A tryptophan sits in a loop of the antibiotic acetyltransferase from Nibribacter ruber, offering its broad indole ring to a binder. In the starting complex a nanobody lays its CDR3 against that ring, while CDR1, CDR2 and the framework meet nearby strands and loops. All structures here are computed, and every gain or loss in binding is a prediction, not a measurement.

Target sequence: MAGEDPDIFSKGDIVIGNDVWIGAHSIVLSGVTIGNGAIIGANSVVTKDLPPYSIAVGTPAKVIKYRFEPEIIEKLQQIQWWNWDKDKFNKNRQLFQGKLTTDKLDTLV

Starting nanobody: QVQLQESGGGLVQAGGSLRLSCAASGTLSSDSIMGWYRQAPGKEREFVAAIVRDGSAEYADSVKGRFTISRDNAKNTVYLQMNSLKPEDTAVYYCAVLNIFRGGHRITEYWGQGTQVTVSS

Predicted starting complex, target first:
Amino acid sequence: MAGEDPDIFSKGDIVIGNDVWIGAHSIVLSGVTIGNGAIIGANSVVTKDLPPYSIAVGTPAKVIKYRFEPEIIEKLQQIQWWNWDKDKFNKNRQLFQGKLTTDKLDTLV
Amino acid sequence: QVQLQESGGGLVQAGGSLRLSCAASGTLSSDSIMGWYRQAPGKEREFVAAIVRDGSAEYADSVKGRFTISRDNAKNTVYLQMNSLKPEDTAVYYCAVLNIFRGGHRITEYWGQGTQVTVSS
């Protein structure tokens, strides 16, 4: 099932970055920022900001792992692939195929 | 494409122990997270514990110190050792796997059918 739709009713916006996956039955509290690329496991309660590319589970949600090594995360945040136009996506499709490596990130056109 | 089979549930007296097992068939990603959830009658399903391949684990506050999650990566099997069981631990326990494939393009979640744990006073 799709993740829960966050509601904004109180003290601040919920900010959800790009490439975020939210597991079913999870709750995100108001005022929380969920960083780009974060993954939230099912039945989690997110009470604090989650860093980019973190994987969090539980009540309250805690980071259990990151999707990538810190260097790769830093490079992904710099390139901001979610802002690419269609041409740039097509020229760099290898980024989204197979293992993500620094070599792929260093050879983008 | 991943199938999960739980086992080890049953009836136990308060203070007792049970060990749950869940074997996964199919392909688990290198970034897979295996976990346990539970649902008591009339209640929402809740997180119990989760573990990554390197052994790092997180627990719900209500079970910390009593339950231990572990996994055998060679067998694609996750375990939940439940000690000092209480009547409020009575629930159907579900195994779950979150597969996170490298490259970040596919995230899939699989659930078992559940195994009943009943803790009598």

Numbering runs sequentially along each chain, with no antibody scheme. Residues belong to the binder unless marked as the target's. Each round alters the running best, which is initially the starting nanobody.

The first round pairs I33Y with E109Y. I33 in CDR1 rests on target I55, and E109 in CDR3 grazes target A42 and the tryptophan, W21. This form is predicted to grip the target far less tightly. It has no reliable placement, and either bulky ring could be responsible.

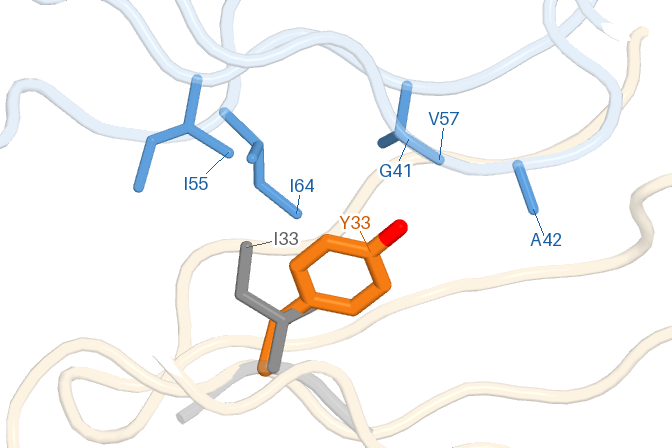
I33Y beside target I55, V57 and I64, with the old side chain gray, the new one orange and target residues blue. These views use one predicted model apiece and draw its polar contacts as dashes; only those that persist from model to model count as bonds in the text.

Next, I33N alone changes the residue lying against target I55. Per the model, it probably impairs recognition severely. No dependable complex emerges, suggesting that a polar amide is a poor partner for this hydrophobic strand.

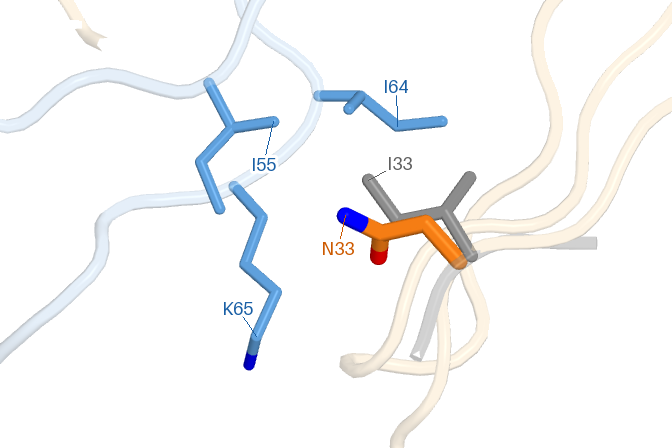
I33N near target I55, I64 and K65.

L98P and I107M alter two CDR3 residues that touch target W21, with I107 also reaching target I39. The predicted call is much reduced binding. The docking becomes uncertain; proline may distort the loop, though its effect is not isolated.

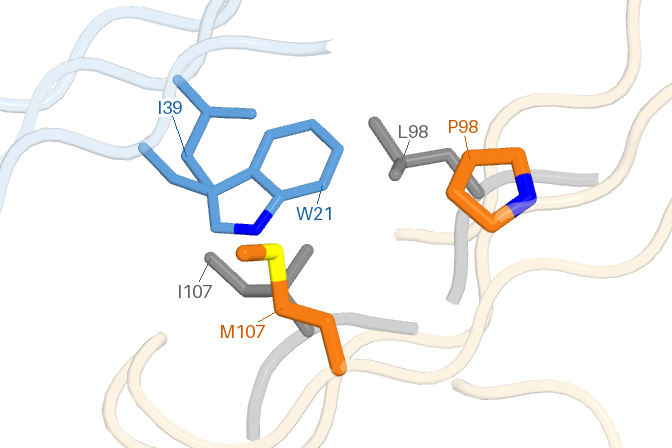
L98P and I107M near target W21 and I39.

I51D in CDR2 comes with R102K in CDR3. I51 brushes target I64, and R102 brushes target G98 and K99. With these, the binder is expected to hold less firmly. D51 makes no lasting contact, K102 only skims target G98, and I100 leaves target I55. A charge at 51 may unsettle CDR2.

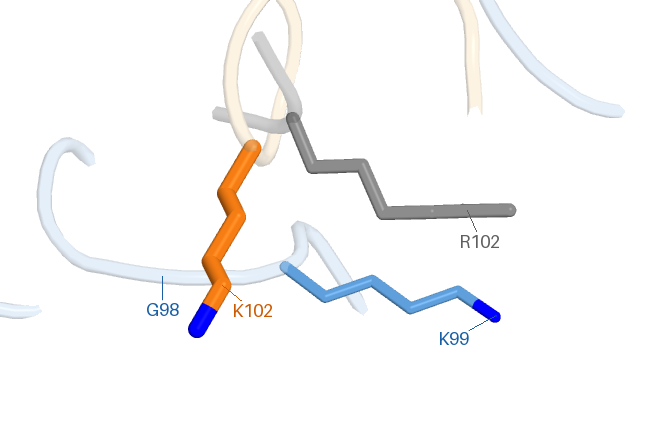
R102K near target G98 and K99.

I33K puts lysine in place of the isoleucine touching target I55. The modelled grip is far weaker, and the binder finds no convincing position. Burying a charge against hydrophobic side chains is probably costly.

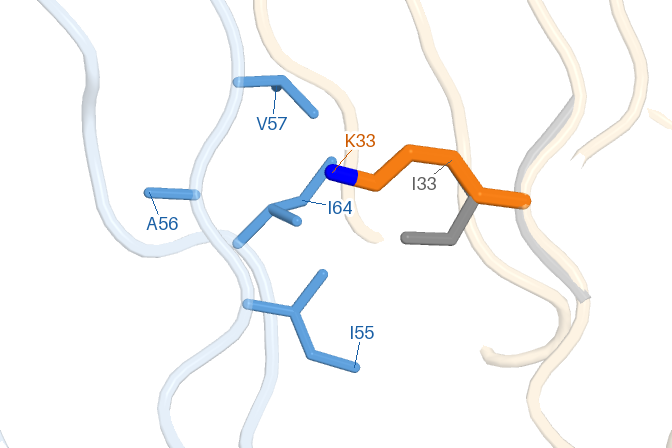
I33K near target I55, V57 and I64.

I51Y and I107V revisit the light touch on target I64 and the packing against target W21 and I39. Per the model, the pair probably impairs recognition. V107 keeps both partners and adds a backbone hydrogen bond to target W21, but Y51 has no steady partner, and framework Y37 loses its hold on target A42 and N43. Those losses may outweigh the gain.

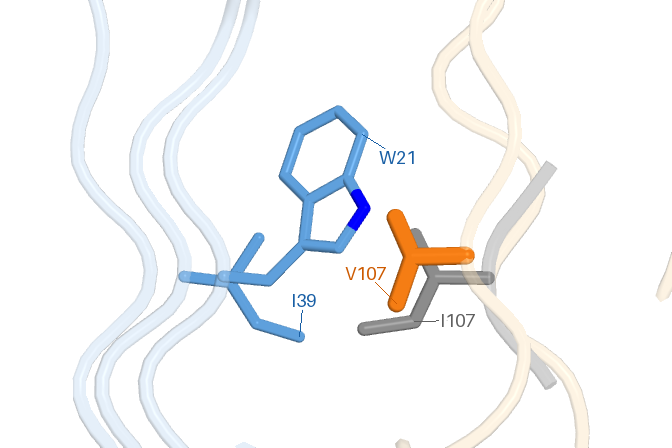
I107V beside target W21 and I39.

E58F and L98F replace a CDR2 glutamate lying across target V57, K62 and I64 and the leucine against target W21. The prediction is a large drop in binding. With no trustworthy structure, the cause is unclear, although phenylalanine gives up a negative charge beside the target's lysine.

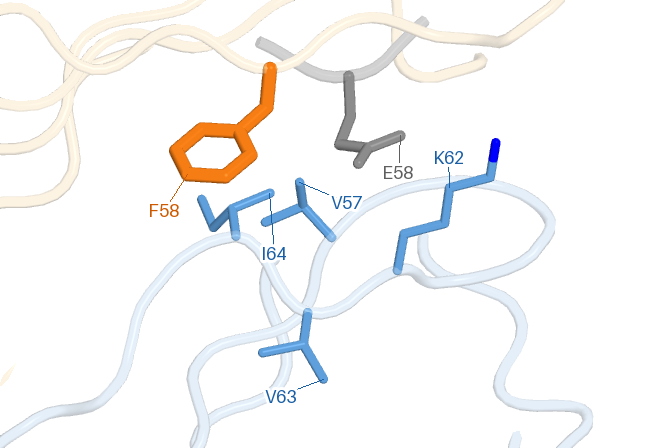
E58F near target V57, K62 and I64.

G103I adds a side chain to a CDR3 position that has no steady target contact. With it, the binder is predicted to hold far more firmly. I103 nestles among target F68, L76, W81 and F96, and R102 now meets target Q97. Filling a hydrophobic pocket that glycine left vacant is the likely reason. This becomes the running best.

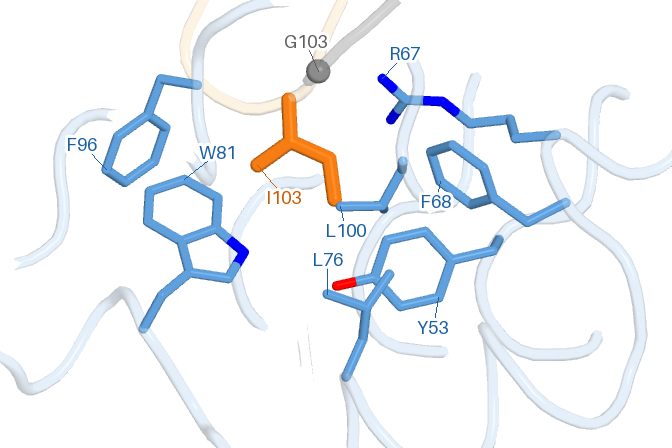
G103I among target F68, L76, W81 and F96.

H105R replaces a CDR3 histidine that now hydrogen-bonds to the backbone of target F96. The arginine form is computed to grip about as tightly. R105 has no persistent contact, so that bond appears dispensable. The running best keeps histidine.

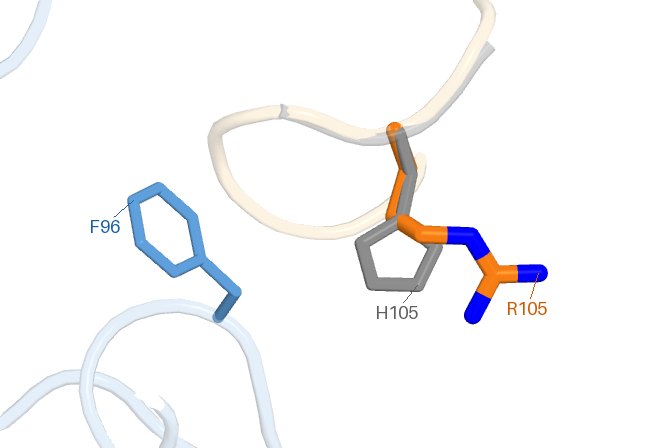
H105R near target F96.

D31I and E109L remove two acids: D31 in CDR1 forms a salt bridge with target K65, and E109 lies against target W21. Per the model, recognition probably suffers. I31 meets target R67, L109 stays on the tryptophan, and D54 takes up the salt bridge. Hydrophobic side chains may suit these positions less well, but the contacts do not settle it.

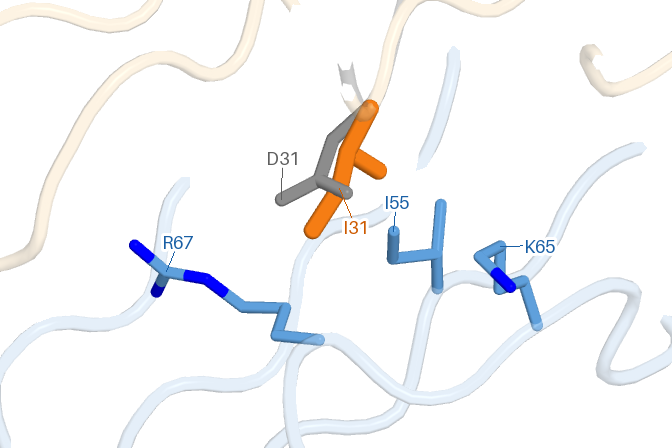
D31I near target I55, K65 and R67.

R102N is combined with I107M. R102 lies along target Q97 and G98, and I107 against target W21 and I39. The predicted call is enhanced binding, and both substitutions enter the running best. M107 keeps the same partners, while N102 hydrogen-bonds to the backbone of target L95, F96 and G98. The backbones of F101 and G104 also gain bonds to target R67 and D19, respectively. A short amide plausibly organizes the loop where a helix of the target ends, though methionine may contribute.

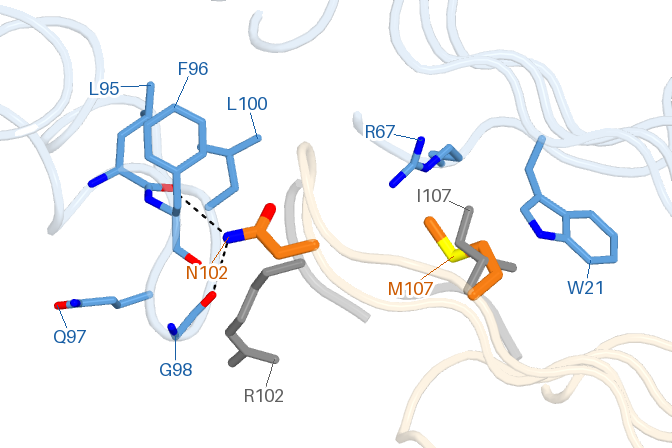
R102N and I107M with target W21, L95, F96 and G98.

S56W and N102V change a CDR2 serine at the fringe of target I64 and the asparagine bonded to the target's backbone. The binder is expected to hold less firmly. W56 remains peripheral, and V102 touches target F96 and G98 without those hydrogen bonds, whose loss is the likelier cause.

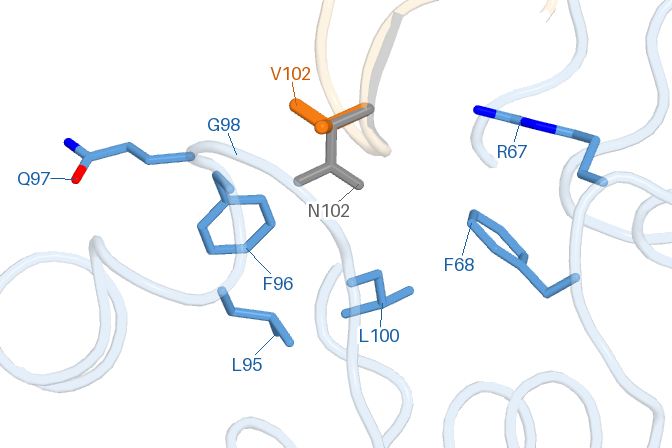
N102V beside target L95, F96 and G98.

D31L and I103T alter the salt bridge to target K65 and the pocket residue, which by now also reaches target L95 and L100. This form has a weaker predicted grip. L31 rests against target K65, and T103 lies by target F96, Q97 and G98, away from most of the pocket. Threonine is probably too small and polar to fill it, although D31L may share the cost.

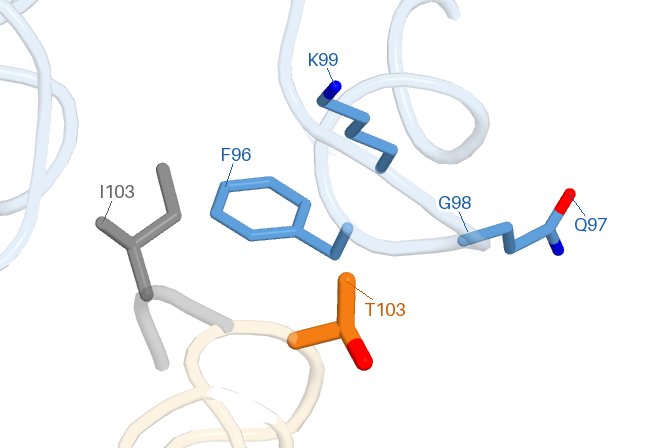
I103T near target F96, Q97 and G98.

D31G and G104S change the same salt-bridging aspartate and the glycine whose backbone bonds to target D19. Per the model, they probably impair recognition greatly. G31 makes no steady contact, S104 merely skims target R67, and N102 and H105 both lose backbone partners on the target. The loop may need a shape that glycine adopts most easily.

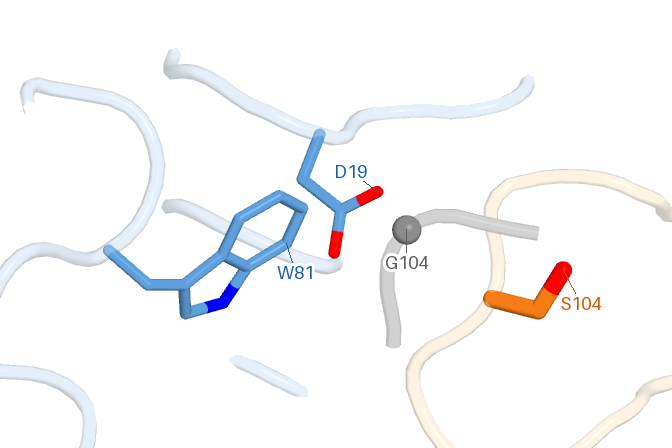
G104S near target D19 and W81.

I33L arrives with R53W. I33 touches target I55, while R53 in CDR2 has no regular partner. The prediction is stronger binding, and the running best takes both. L33 moves to target V57, and W53 covers target I55 and K65. D54 replaces D31 in the salt bridge to target K65, and E58 forms one with target K62. The two new side chains seem to share the hydrophobic strand, so neither can be credited alone.

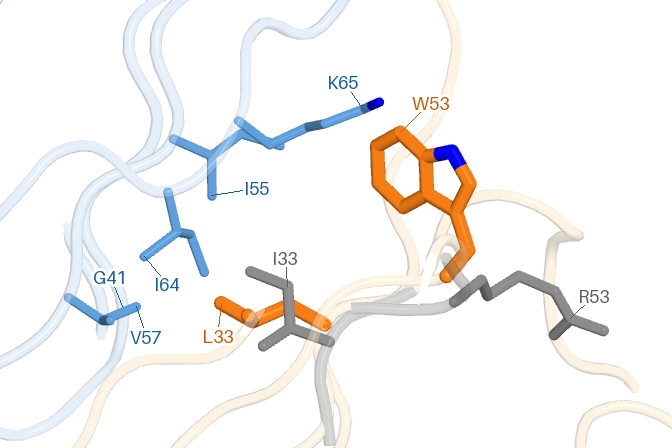
I33L and R53W with target I55, V57 and K65.

I103E places a carboxylate where isoleucine sits among target F68, L76, W81, L95, F96 and L100. With it, the modelled binder holds less firmly. E103 retains only target F96, and F101 and N102 lose hydrogen bonds. The pocket probably rejects the charge, displacing the neighboring loop residues too.

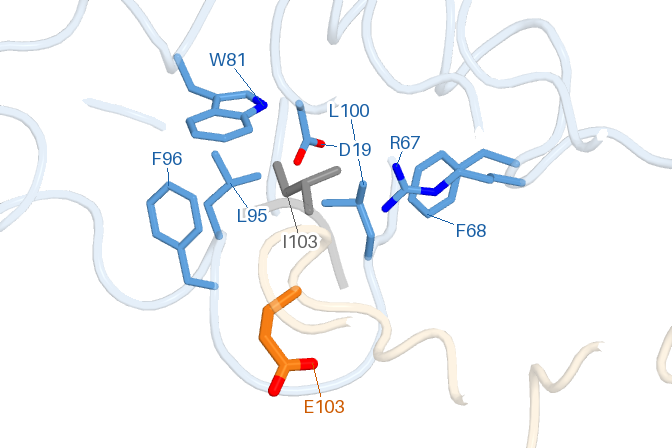
I103E near target F68, W81, L95 and F96.

F101E changes a CDR3 residue that bonds to target R67 through its backbone. This form is predicted to grip about as tightly. E101 keeps the bond, suggesting that the side chain matters little. The running best retains phenylalanine.

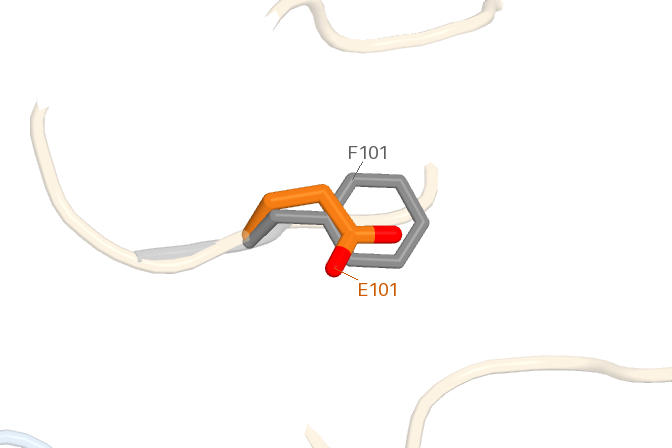
F101E, with no target residue close enough to be drawn.

L98Y and N102S replace the leucine on target W21 and the asparagine bonded to target L95, F96 and G98. Per the model, recognition is probably impaired. Y98 trades the tryptophan for target G23, G41 and a hydrogen bond to the backbone of target A42. S102 makes only glancing contacts, perhaps being too short to reproduce the amide's bonds. Either change could account for the decline.

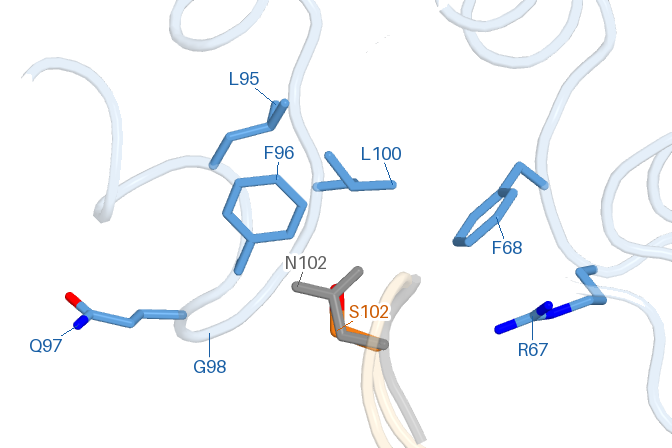
N102S near target L95, F96 and G98.

L33F and L98R replace the leucines touching target V57 and W21, respectively. The predicted call is sharply reduced binding, with no credible docking arrangement. A rigid ring at 33 may crowd the strand, and a charge at 98 may be hard to bury.

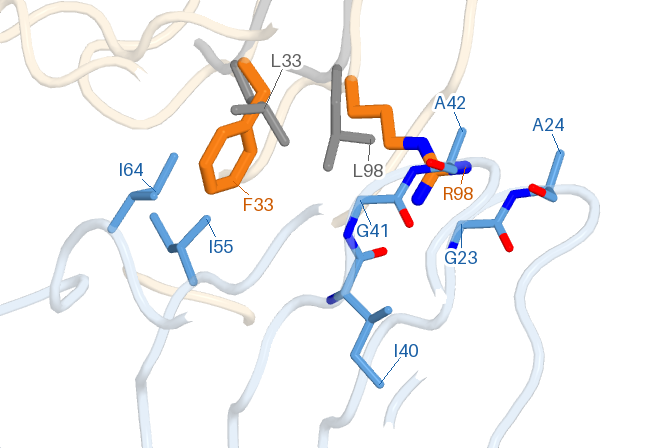
L33F and L98R near target G41, A42, I55 and I64.

The best design overall is the one formed by adding I33L and R53W to the earlier G103I, R102N and I107M. Its interface is modelled with confidence, and its predicted binding is far stronger than that of the starting nanobody.

Final nanobody: QVQLQESGGGLVQAGGSLRLSCAASGTLSSDSLMGWYRQAPGKEREFVAAIVWDGSAEYADSVKGRFTISRDNAKNTVYLQMNSLKPEDTAVYYCAVLNIFNIGHRMTEYWGQGTQVTVSS

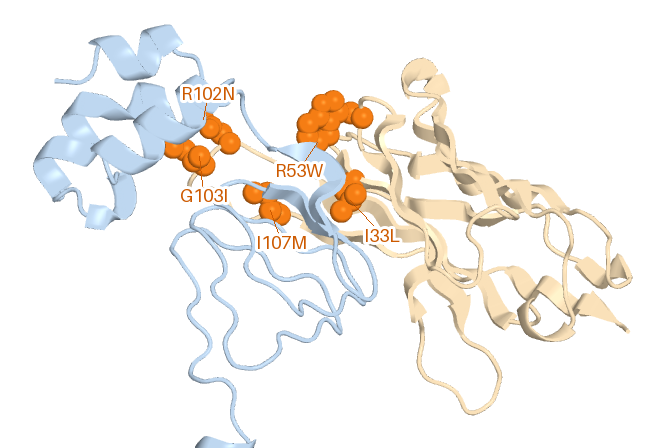
The whole final complex, with the target pale blue, the binder pale orange and side chains that differ from the start as orange spheres.

The predictions favor, above all, a hydrophobic side chain such as isoleucine at 103, filling the target pocket of F68, L76, W81, L95, F96 and L100. Around it they favor asparagine at 102 to bond with the target's backbone and glycine at 104, although both were tested only in paired substitutions. Positions 101 and 105 appear more tolerant.

Along the target's I55 and V57, the preference is for an aliphatic residue at 33, best seen as leucine alongside tryptophan at 53. The acids D54 and E58 complement target K65 and K62. Target W21 is best served by leucine at 98, with methionine acceptable at 107, while framework Y37, R45, F47 and W111 support the interface at target A42, N43, V57 and G58.

The predictions argue against polar or charged side chains at 33 and 103. Aromatic rings at 33, and every replacement tried at 31, 51, 98 or 109, also appear only in designs with weaker predicted binding, though always with a second substitution that may share the blame.